Designing an antibody Fv against ribosomal protein uS17

The target is uS17, a protein of the small ribosomal subunit, from Leptonema illini.

Target sequence: MKERNKNLRIVQGRVVSDAMDKTRVILLETFYTHPKFRKIVKVSRRLKIHDERNESKKDDIVQAVETRPLSRQKRHRLFKIIQRGQI

Starting Fv: VH: DVQLQESGPSLVKPSQTLSLTCSVTGDSIRSGYWSWIRKFPGNRLEYMGYVSYSGYTGYNPSLKSRISITRDTSKNQYYLDLNSVTTEDTATYYCANHGGVYWGQGTLVTVSA VL: DIVLTQSPATLSVTPGNSVSLSCRASQSVGQFLHWYQQKSHESPRLLIKYALLRASGIPSRFRGRGRGTRFRLSINSVETEDFGMYFCQQSGYDLHTFGGGTKLEIK

The predicted pose of the binder on its target:
Amino acid sequence: MKERNKNLRIVQGRVVSDAMDKTRVILLETFYTHPKFRKIVKVSRRLKIHDERNESKKDDIVQAVETRPLSRQKRHRLFKIIQRGQI
Amino acid sequence: DVQLQESGPSLVKPSQTLSLTCSVTGDSIRSGYWSWIRKFPGNRLEYMGYVSYSGYTGYNPSLKSRISITRDTSKNQYYLDLNSVTTEDTATYYCANHGGVYWGQGTLVTVSA
Amino acid sequence: DIVLTQSPATLSVTPGNSVSLSCRASQSVGQFLHWYQQKSHESPRLLIKYALLRASGIPSRFRGRGRGTRFRLSINSVETEDFGMYFCQQSGYDLHTFGGGTKLEIK
Repeated sequence: MKERNKNLRIVQGRVVSDAMDKTRVILLETFYTHPKFRKIVKVSRRLKIHDERNESKKDDIVQAVETRPLSRQKRHRLFKIIQRGQI
Repeated sequence: DVQLQESGPSLVKPSQTLSLTCSVTGDSIRSGYWSWIRKFPGNRLEYMGYVSYSGYTGYNPSLKSRISITRDTSKNQYYLDLNSVTTEDTATYYCANHGGVYWGQGTLVTVSA
Repeated sequence: DIVLTQSPATLSVTPGNSVSLSCRASQSVGQFLHWYQQKSHESPRLLIKYALLRASGIPSRFRGRGRGTRFRLSINSVETEDFGMYFCQQSGYDLHTFGGGTKLEIK
């Protein structure tokens, strides 16, 4: 039985690229209410994550956690696939 | 649609193991994350833990020596075992998916001599 | 553990009036803060996800706001069906935690 480190801090996003071996690019989205127009605005950024077993695919919604740096650009690893993209 | 339903005994004696089953229909437990949550008298909710599609588990540290969450993918069920219960474990137990969109109806388990 | 403190514990309101419920996190949870309603003898019902977004089928009188450590749920023009318990829940860490709840009751 494998147990994860408890109480890991989560980042969450949609996989936008699964082209590289053991690497995924996810799109992180945050929201704020525009102060003047009082409507919700979405802001996005990209994050590279390590996916050791190539489990996640484009359009999956995933969670990632910080890990020791695997490269200059990879400081997170796949934690959970919470929704598959092909539904 | 996705449905979850808890089943198991409603009365457990102190020091015994509380064992519950969550039956899932409309989705496969081979995908996603599946949780147990309980509500104590007085309306306090406690997240107990989860089991993943790959069999990984995460447990509330306050329960880690007593809790086990397992699954049977052929039956599309997952399970809660809570060892060495006391009257303080009296609560309504819920199974739920990760996103909190689908909940079972809840089952009251009373721990009493 | 991330402690969520909800206030007030009980809120009495006459139907037709508006209310605002507070949830404060002991550490930043970003926007991974969700609101649930629970009526007597029912399972929790997801109202607001990710601090701001109404869940499917939730009336527009429910609105969420906040990020980081301070969050609010507003209910505009409370209806009799809205009375019950309201809980916040965070998913910004692996161990999810719930607030202690706010009871919304008729004045």

The starting heavy chain (HC) meets target Phe79 to Ile81, while the light chain (LC) covers Asn7 to Ile10, Gln12, Phe31, Tyr32, Ile40, Phe79 and Lys80. Residues marked HC or LC belong to the antibody, all others to the target, and numbering is sequential along each chain. Every structure and outcome here is a computed prediction, not a laboratory measurement. Each mutant is built from and compared with the current lead, the best design so far.

1. Q: LC Tyr93, in CDR-L3, packs against Asn7, Leu8 and Arg9. What does Tyr93Arg do?

A: Predicted affinity falls sharply, and the complex cannot be modelled reliably. Losing the ring and placing a positive charge beside Arg9 may both hurt.

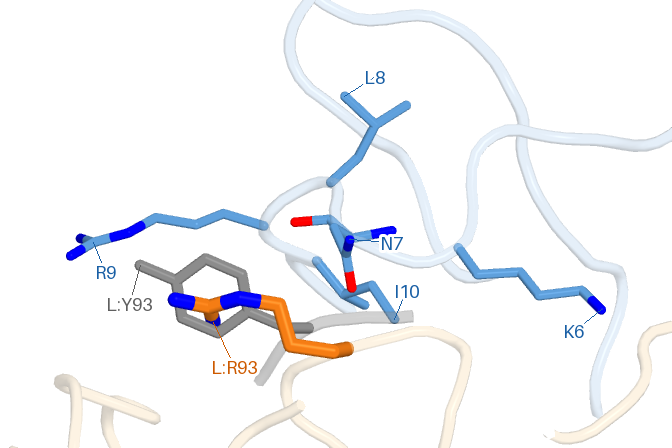
LC Tyr93Arg beside target Lys6 to Ile10, with the old side chain gray, the new one orange and target residues blue. Here and below, any dashes link polar atoms that lie close in one sampled model; a bond that most other predictions lack is treated as absent in the text.

2. Q: HC His98, in CDR-H3, grazes Gln63, Lys80 and Ile82. How does His98Tyr fare?

A: It is a better predicted binder and becomes the current lead. Tyrosine packs against Ile82, probably because its larger ring reaches that hydrophobic side chain more easily.

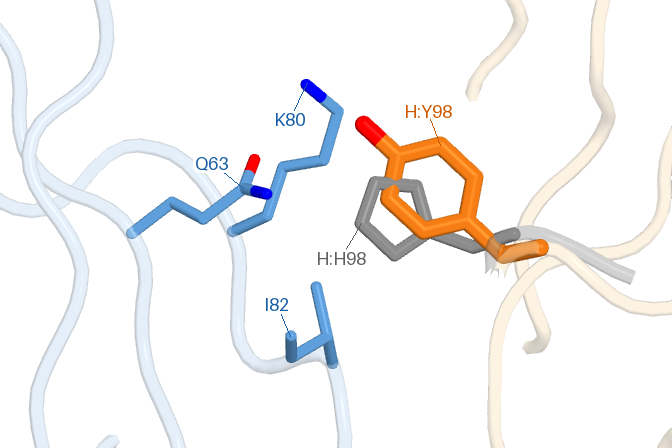
HC His98Tyr with target Gln63, Lys80 and Ile82.

3. Q: HC Tyr56, in CDR-H2, only brushes Phe79. What follows from Tyr56Asp?

A: Predicted affinity rises, and the substitution is kept. The aspartate has no consistent partner, so contacts do not explain the gain, though negative charge may suit this basic target.

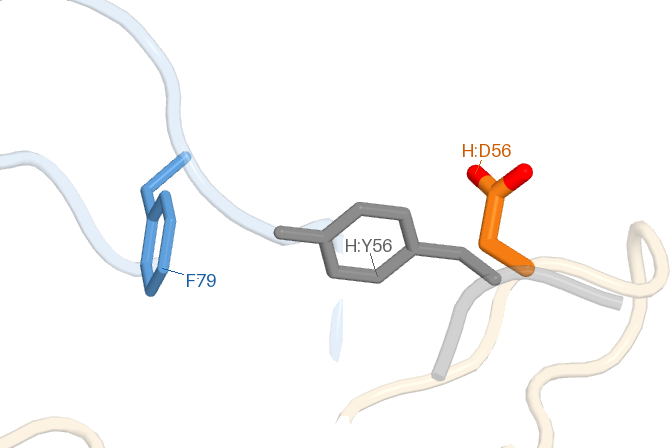
HC Tyr56Asp with target Phe79.

4. Q: HC Ser52, also in CDR-H2, makes no lasting target contact. What does Ser52Asp do?

A: The mutant is a much poorer predicted binder. The aspartate finds no partner either, while LC Asp94 and Leu95 lose backbone hydrogen bonds to Asn7, hinting at a shifted fit.

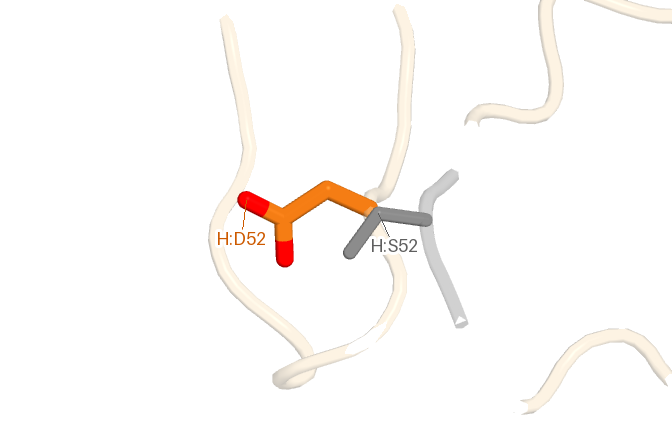
HC Ser52Asp, with no target residue near enough to draw.

5. Q: HC Tyr98 packs against Ile82. LC Gly30 skims Arg9, LC Leu53 rests on Phe31 and Ile40, and LC Tyr93 lies along Asn7 to Arg9. What about HC Tyr98Phe with LC Gly30Arg/Leu53Gln/Tyr93Leu?

A: Predicted affinity falls steeply, with no trustworthy pose. No substitution can be singled out, but arginine near Arg9 and polar glutamine on a hydrophobic patch both look unsuitable.

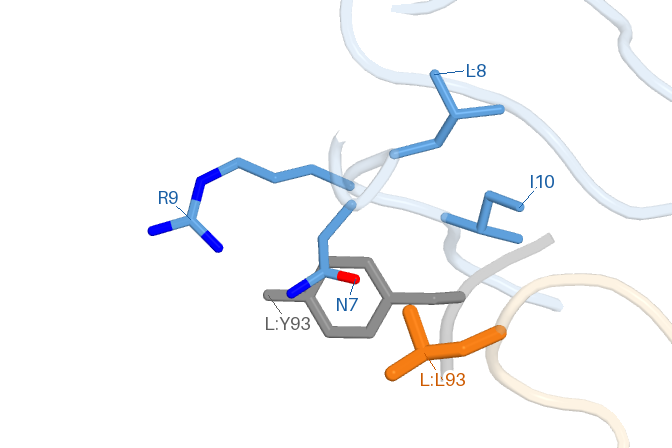
LC Tyr93Leu beside target Asn7 to Ile10.

6. Q: HC Tyr53, in CDR-H2, packs against Ile81. How does Tyr53Thr compare?

A: It is a poorer predicted binder. Threonine hydrogen-bonds to the Ile81 backbone, and HC Ser31 and Tyr33 gain backbone bonds to Arg84 and Ile82 respectively. However, CDR-L3 loses its bonds to Asn7 and Leu8, which may outweigh those gains.

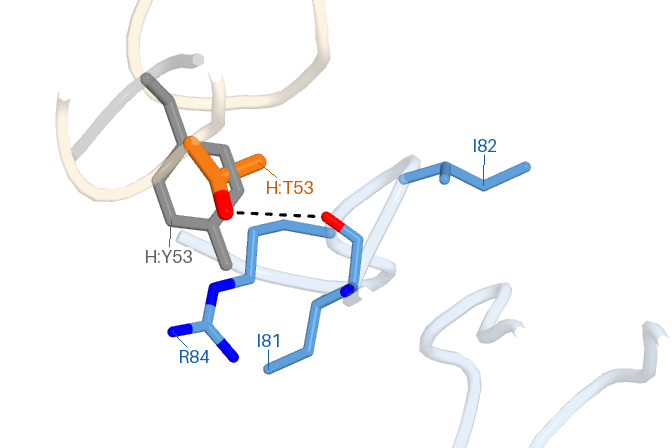
HC Tyr53Thr with target Ile81, Ile82 and Arg84.

7. Q: HC Ser31 has no steady partner, and HC Tyr50 hydrogen-bonds to Lys80. LC Gly92 bonds to the Ile10 backbone, while LC Asp94 bonds to Asn7 and Leu8, packs against Phe79 and salt-bridges Lys80. What comes of HC Ser31Thr/Tyr50Gln with LC Gly92Ile/Asp94Tyr?

A: This is a far poorer predicted binder, without a dependable pose. Replacing Lys80's partners could be responsible, as could crowding where glycine sat.

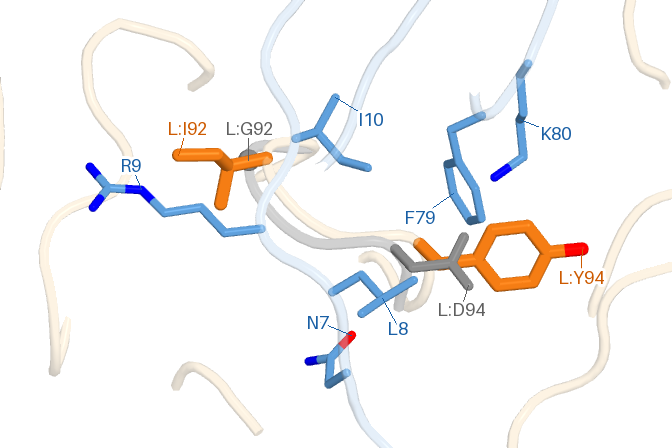
LC Gly92Ile/Asp94Tyr, laid onto the earlier design's pose, with target Asn7 to Ile10, Phe79 and Lys80.

8. Q: HC Tyr33, in CDR-H1, packs against Lys80 and Ile82. LC Leu52 lies on Phe31 and Tyr32, and LC Ser91 grazes Ile10. What does HC Tyr33His with LC Leu52Phe/Ser91Thr do?

A: Predicted affinity falls a long way, and the model settles on no pose. Added LC bulk or reduced HC packing might be the cause.

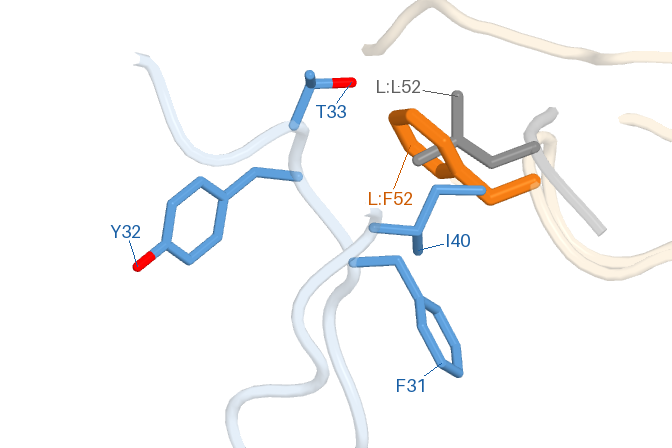
LC Leu52Phe with target Phe31, Tyr32, Thr33 and Ile40.

9. Q: LC Tyr50, in CDR-L2, hydrogen-bonds to Gln12. LC Leu53 covers Phe31 and Ile40, and LC Asp94 pairs with Lys80. How does LC Tyr50Leu/Leu53Glu/Asp94Ser fare?

A: It is a much poorer predicted binder, with no reliable placement. Removing a bonding hydroxyl, a hydrophobic side chain and a charge together probably costs too much.

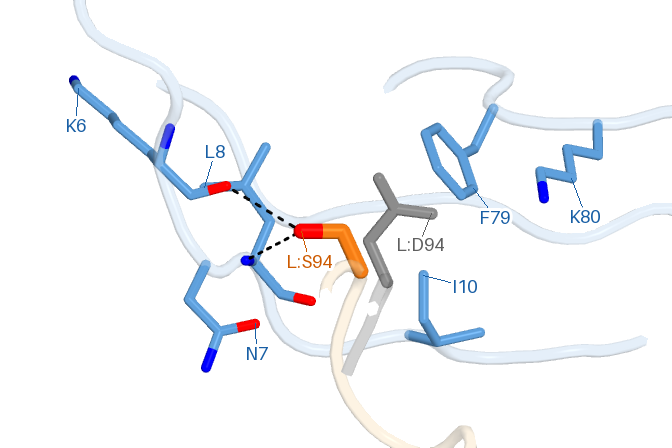
LC Asp94Ser with target Asn7, Leu8, Phe79 and Lys80.

10. Q: HC Gly32 brushes Ile82, HC Tyr33 packs against Lys80 and Ile82, and LC Ser28 skims Arg9. What follows from HC Gly32Tyr/Tyr33Lys with LC Ser28Ala?

A: Predicted affinity falls heavily, leaving no credible pose. The lysine may repel Lys80, or the new tyrosine may crowd the loop.

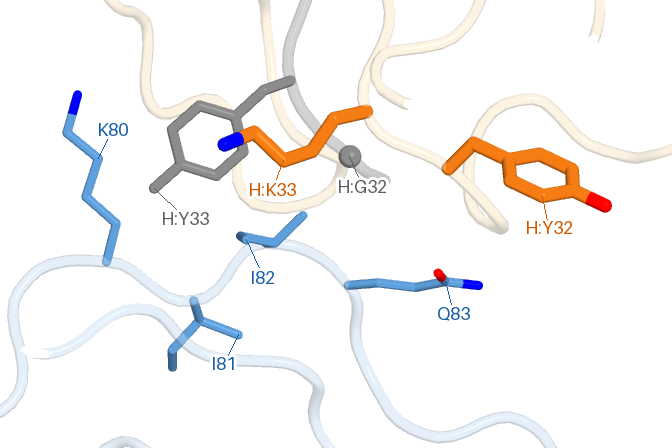
HC Gly32Tyr/Tyr33Lys beside target Lys80 to Gln83.

11. Q: HC Ser31 lacks a steady partner, while HC Gly32, Tyr33 and Tyr53 lie along Lys80 to Ile82. What about HC Ser31Asn/Gly32Ser/Tyr33Leu/Tyr53Thr?

A: Predicted affinity rises, and all four substitutions enter the current lead. HC Asn31, Leu33 and Thr53 hydrogen-bond to the backbones of Arg84, Ile82 and Ile81 respectively, and each also packs there. Unlike with Tyr53Thr alone, CDR-L3 keeps its Leu8 bond and LC Leu95 still holds Asn7. The combination seems to let the HC approach this strand with less disturbance to the LC.

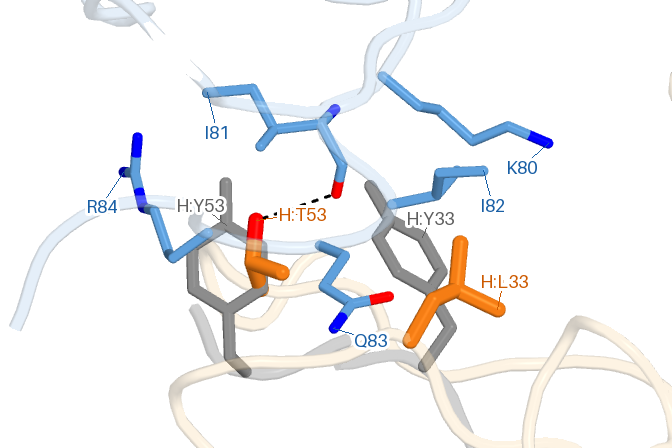
HC Tyr33Leu/Tyr53Thr beside target Lys80 to Arg84.

12. Q: HC Ser52 now grazes Ile81. What does Ser52Asp do in this setting?

A: Predicted affinity is about level, and the current lead stays. The aspartate only brushes Lys80 and Ile81. The contrast with mutant 4 suggests that its effect depends on its neighbours.

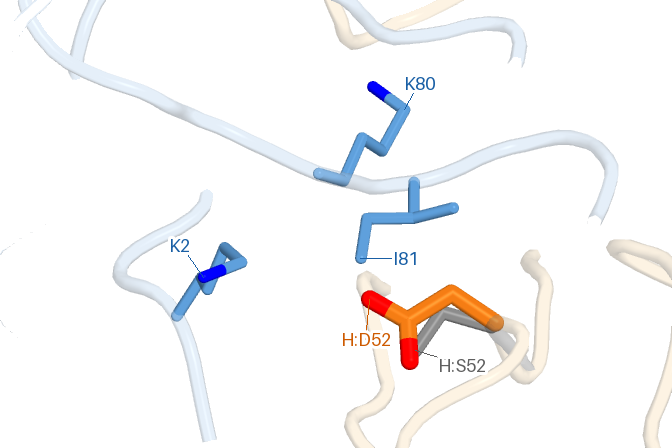
HC Ser52Asp with target Lys2, Lys80 and Ile81.

13. Q: HC Leu33 holds Lys80 and Ile82, and HC Tyr50 packs against Lys80. LC Gln31 bonds to the Phe31 backbone, and LC Leu95 to Asn7. How does HC Leu33Arg/Tyr50Pro with LC Gln31Asp/Leu95Ile compare?

A: It is a far poorer predicted binder whose pose is uncertain. Arginine beside Lys80 and a backbone-distorting proline are plausible causes.

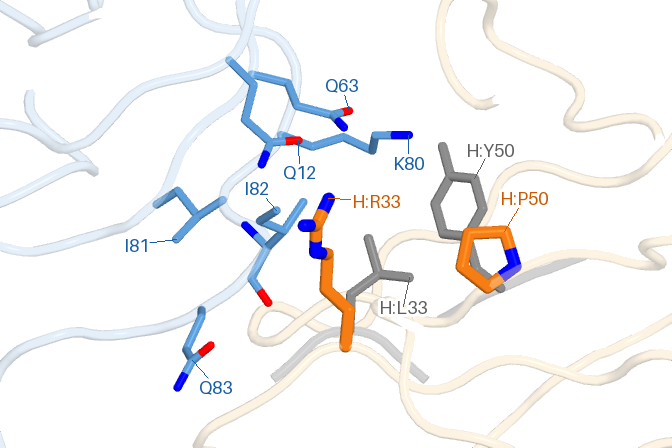
HC Leu33Arg/Tyr50Pro, laid onto the earlier design's pose, with target Gln12, Gln63 and Lys80 to Gln83.

14. Q: HC Arg30, in CDR-H1, just reaches Arg84. What comes of Arg30Thr?

A: Predicted affinity is essentially unchanged, so the substitution is not kept. Threonine's contact is equally faint, suggesting a peripheral position.

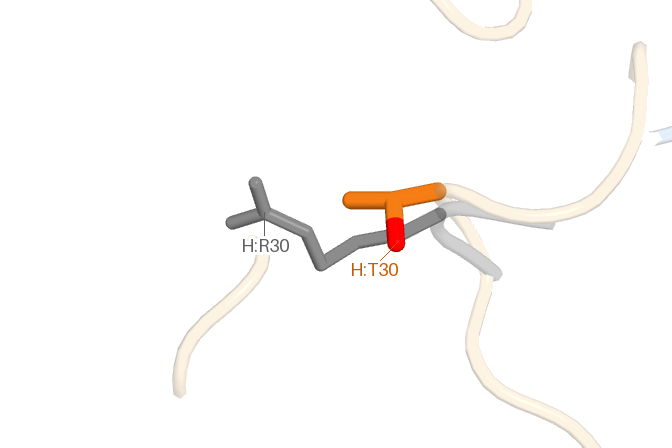
HC Arg30Thr, with no target residue near enough to draw.

15. Q: HC Arg30 skims Arg84, HC Leu33 packs against Lys80 and Ile82, and LC Asp94 salt-bridges Lys80. What does HC Arg30Ser/Leu33Phe with LC Asp94Ile do?

A: Predicted affinity falls sharply. The phenylalanine adds packing on Ile81 and the isoleucine on Leu8, but Lys80 loses its LC salt bridge and its packing with HC Tyr50. HC Asp56 pairs with Lys80 instead, apparently without compensating.

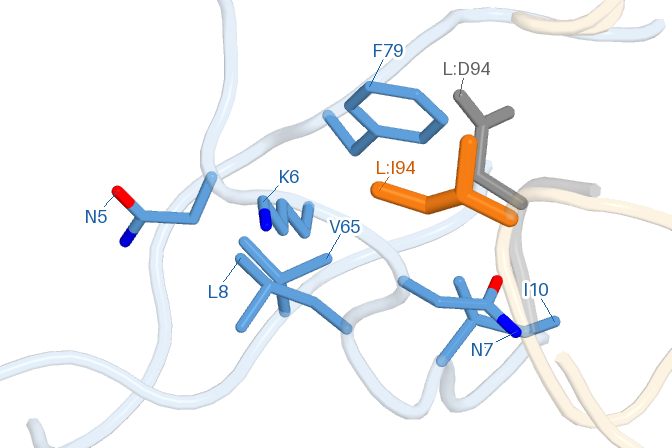
LC Asp94Ile with target Asn7, Leu8, Ile10 and Phe79.

16. Q: HC Leu33 packs against Lys80 and Ile82, HC Ser52 grazes Ile81, and HC Tyr98 now engages Gln63 as well as Ile82. What about HC Leu33Glu/Ser52Asp/Tyr98His?

A: The mutant is a better predicted binder and becomes the current lead. HC Glu33 salt-bridges Lys80 while keeping the Ile82 contacts, HC Asp52 salt-bridges Arg4, and HC His98 packs against Ile82. HC Tyr50 also bonds to Arg4, and HC Asp56 reaches Met1 and Lys2. Charge matching probably helps, though no substitution earns the credit alone.

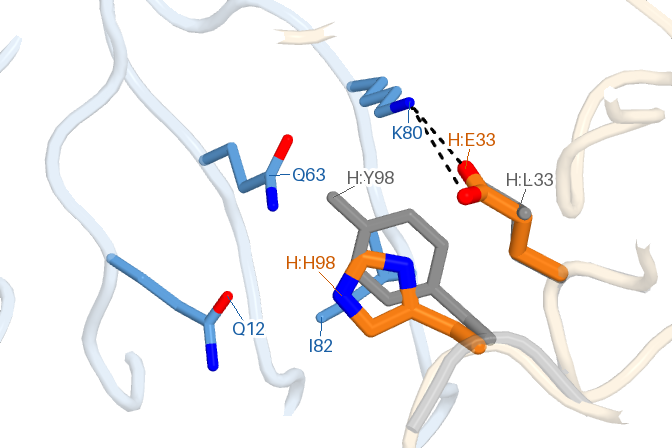
HC Leu33Glu/Tyr98His with target Gln12, Gln63, Lys80 and Ile82.

17. Q: HC Tyr50 bonds to Arg4 and Lys80, LC Gly30 brushes Arg9, and LC Leu53 packs against Phe31 and Ile40. How does HC Tyr50His with LC Gly30Ser/Leu53Tyr fare?

A: It is a much poorer predicted binder. The new tyrosine keeps leucine's partners, but the histidine bonds only to Lys80, and HC Asp56 lets go of Met1 and Lys2. A looser hold on the target's N-terminus may explain the fall.

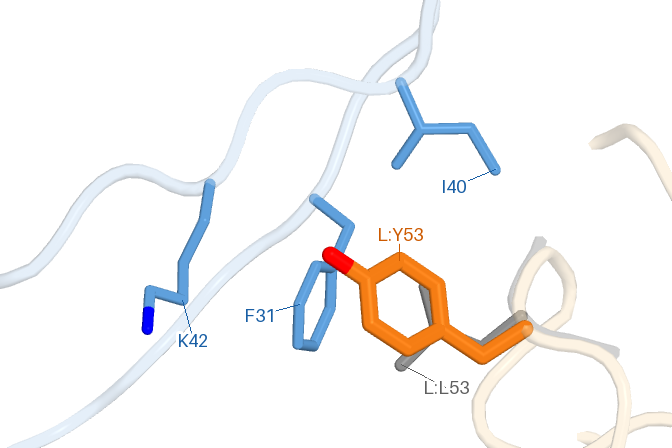
LC Leu53Tyr with target Phe31, Ile40 and Lys42.

The best design overall is mutant 16, a far better predicted binder than the start, with a confidently modelled interface. It carries HC Ser31Asn/Gly32Ser/Tyr33Glu/Ser52Asp/Tyr53Thr/Tyr56Asp, with HC His98 restored and the LC unchanged.

Final Fv: VH: DVQLQESGPSLVKPSQTLSLTCSVTGDSIRNSEWSWIRKFPGNRLEYMGYVDTSGDTGYNPSLKSRISITRDTSKNQYYLDLNSVTTEDTATYYCANHGGVYWGQGTLVTVSA VL: DIVLTQSPATLSVTPGNSVSLSCRASQSVGQFLHWYQQKSHESPRLLIKYALLRASGIPSRFRGRGRGTRFRLSINSVETEDFGMYFCQQSGYDLHTFGGGTKLEIK

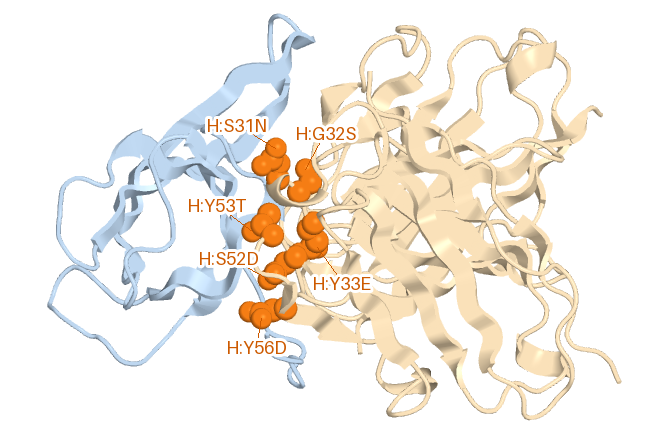
The final complex, with the target pale blue, the binder pale orange and side chains that differ from the start as orange spheres.

The predictions favor acidic partners for the target's basic residues: HC Glu33 and LC Asp94 for Lys80, and HC Asp52 and Asp56 for Arg4, with HC Tyr50 hydrogen-bonding to both. HC Asn31, Ser32 and Thr53 supply compact polar side chains along Ile81 to Arg84, and a ring at HC 98 packs against Ile82. HC Asp52 and Thr53 are favored only in combination with other substitutions.

On the LC, the predictions favor keeping Gly92 and aromatic Tyr93 against target Asn7 to Ile10, hydrophobic Leu52 and Leu53 over the Phe31 patch, and Tyr50 as a hydrogen-bond partner for Gln12. They disfavor arginine at LC 93. On the less direct evidence of combined substitutions, they also warn against positive charge at HC 33 and against replacing HC Tyr50 or LC Asp94.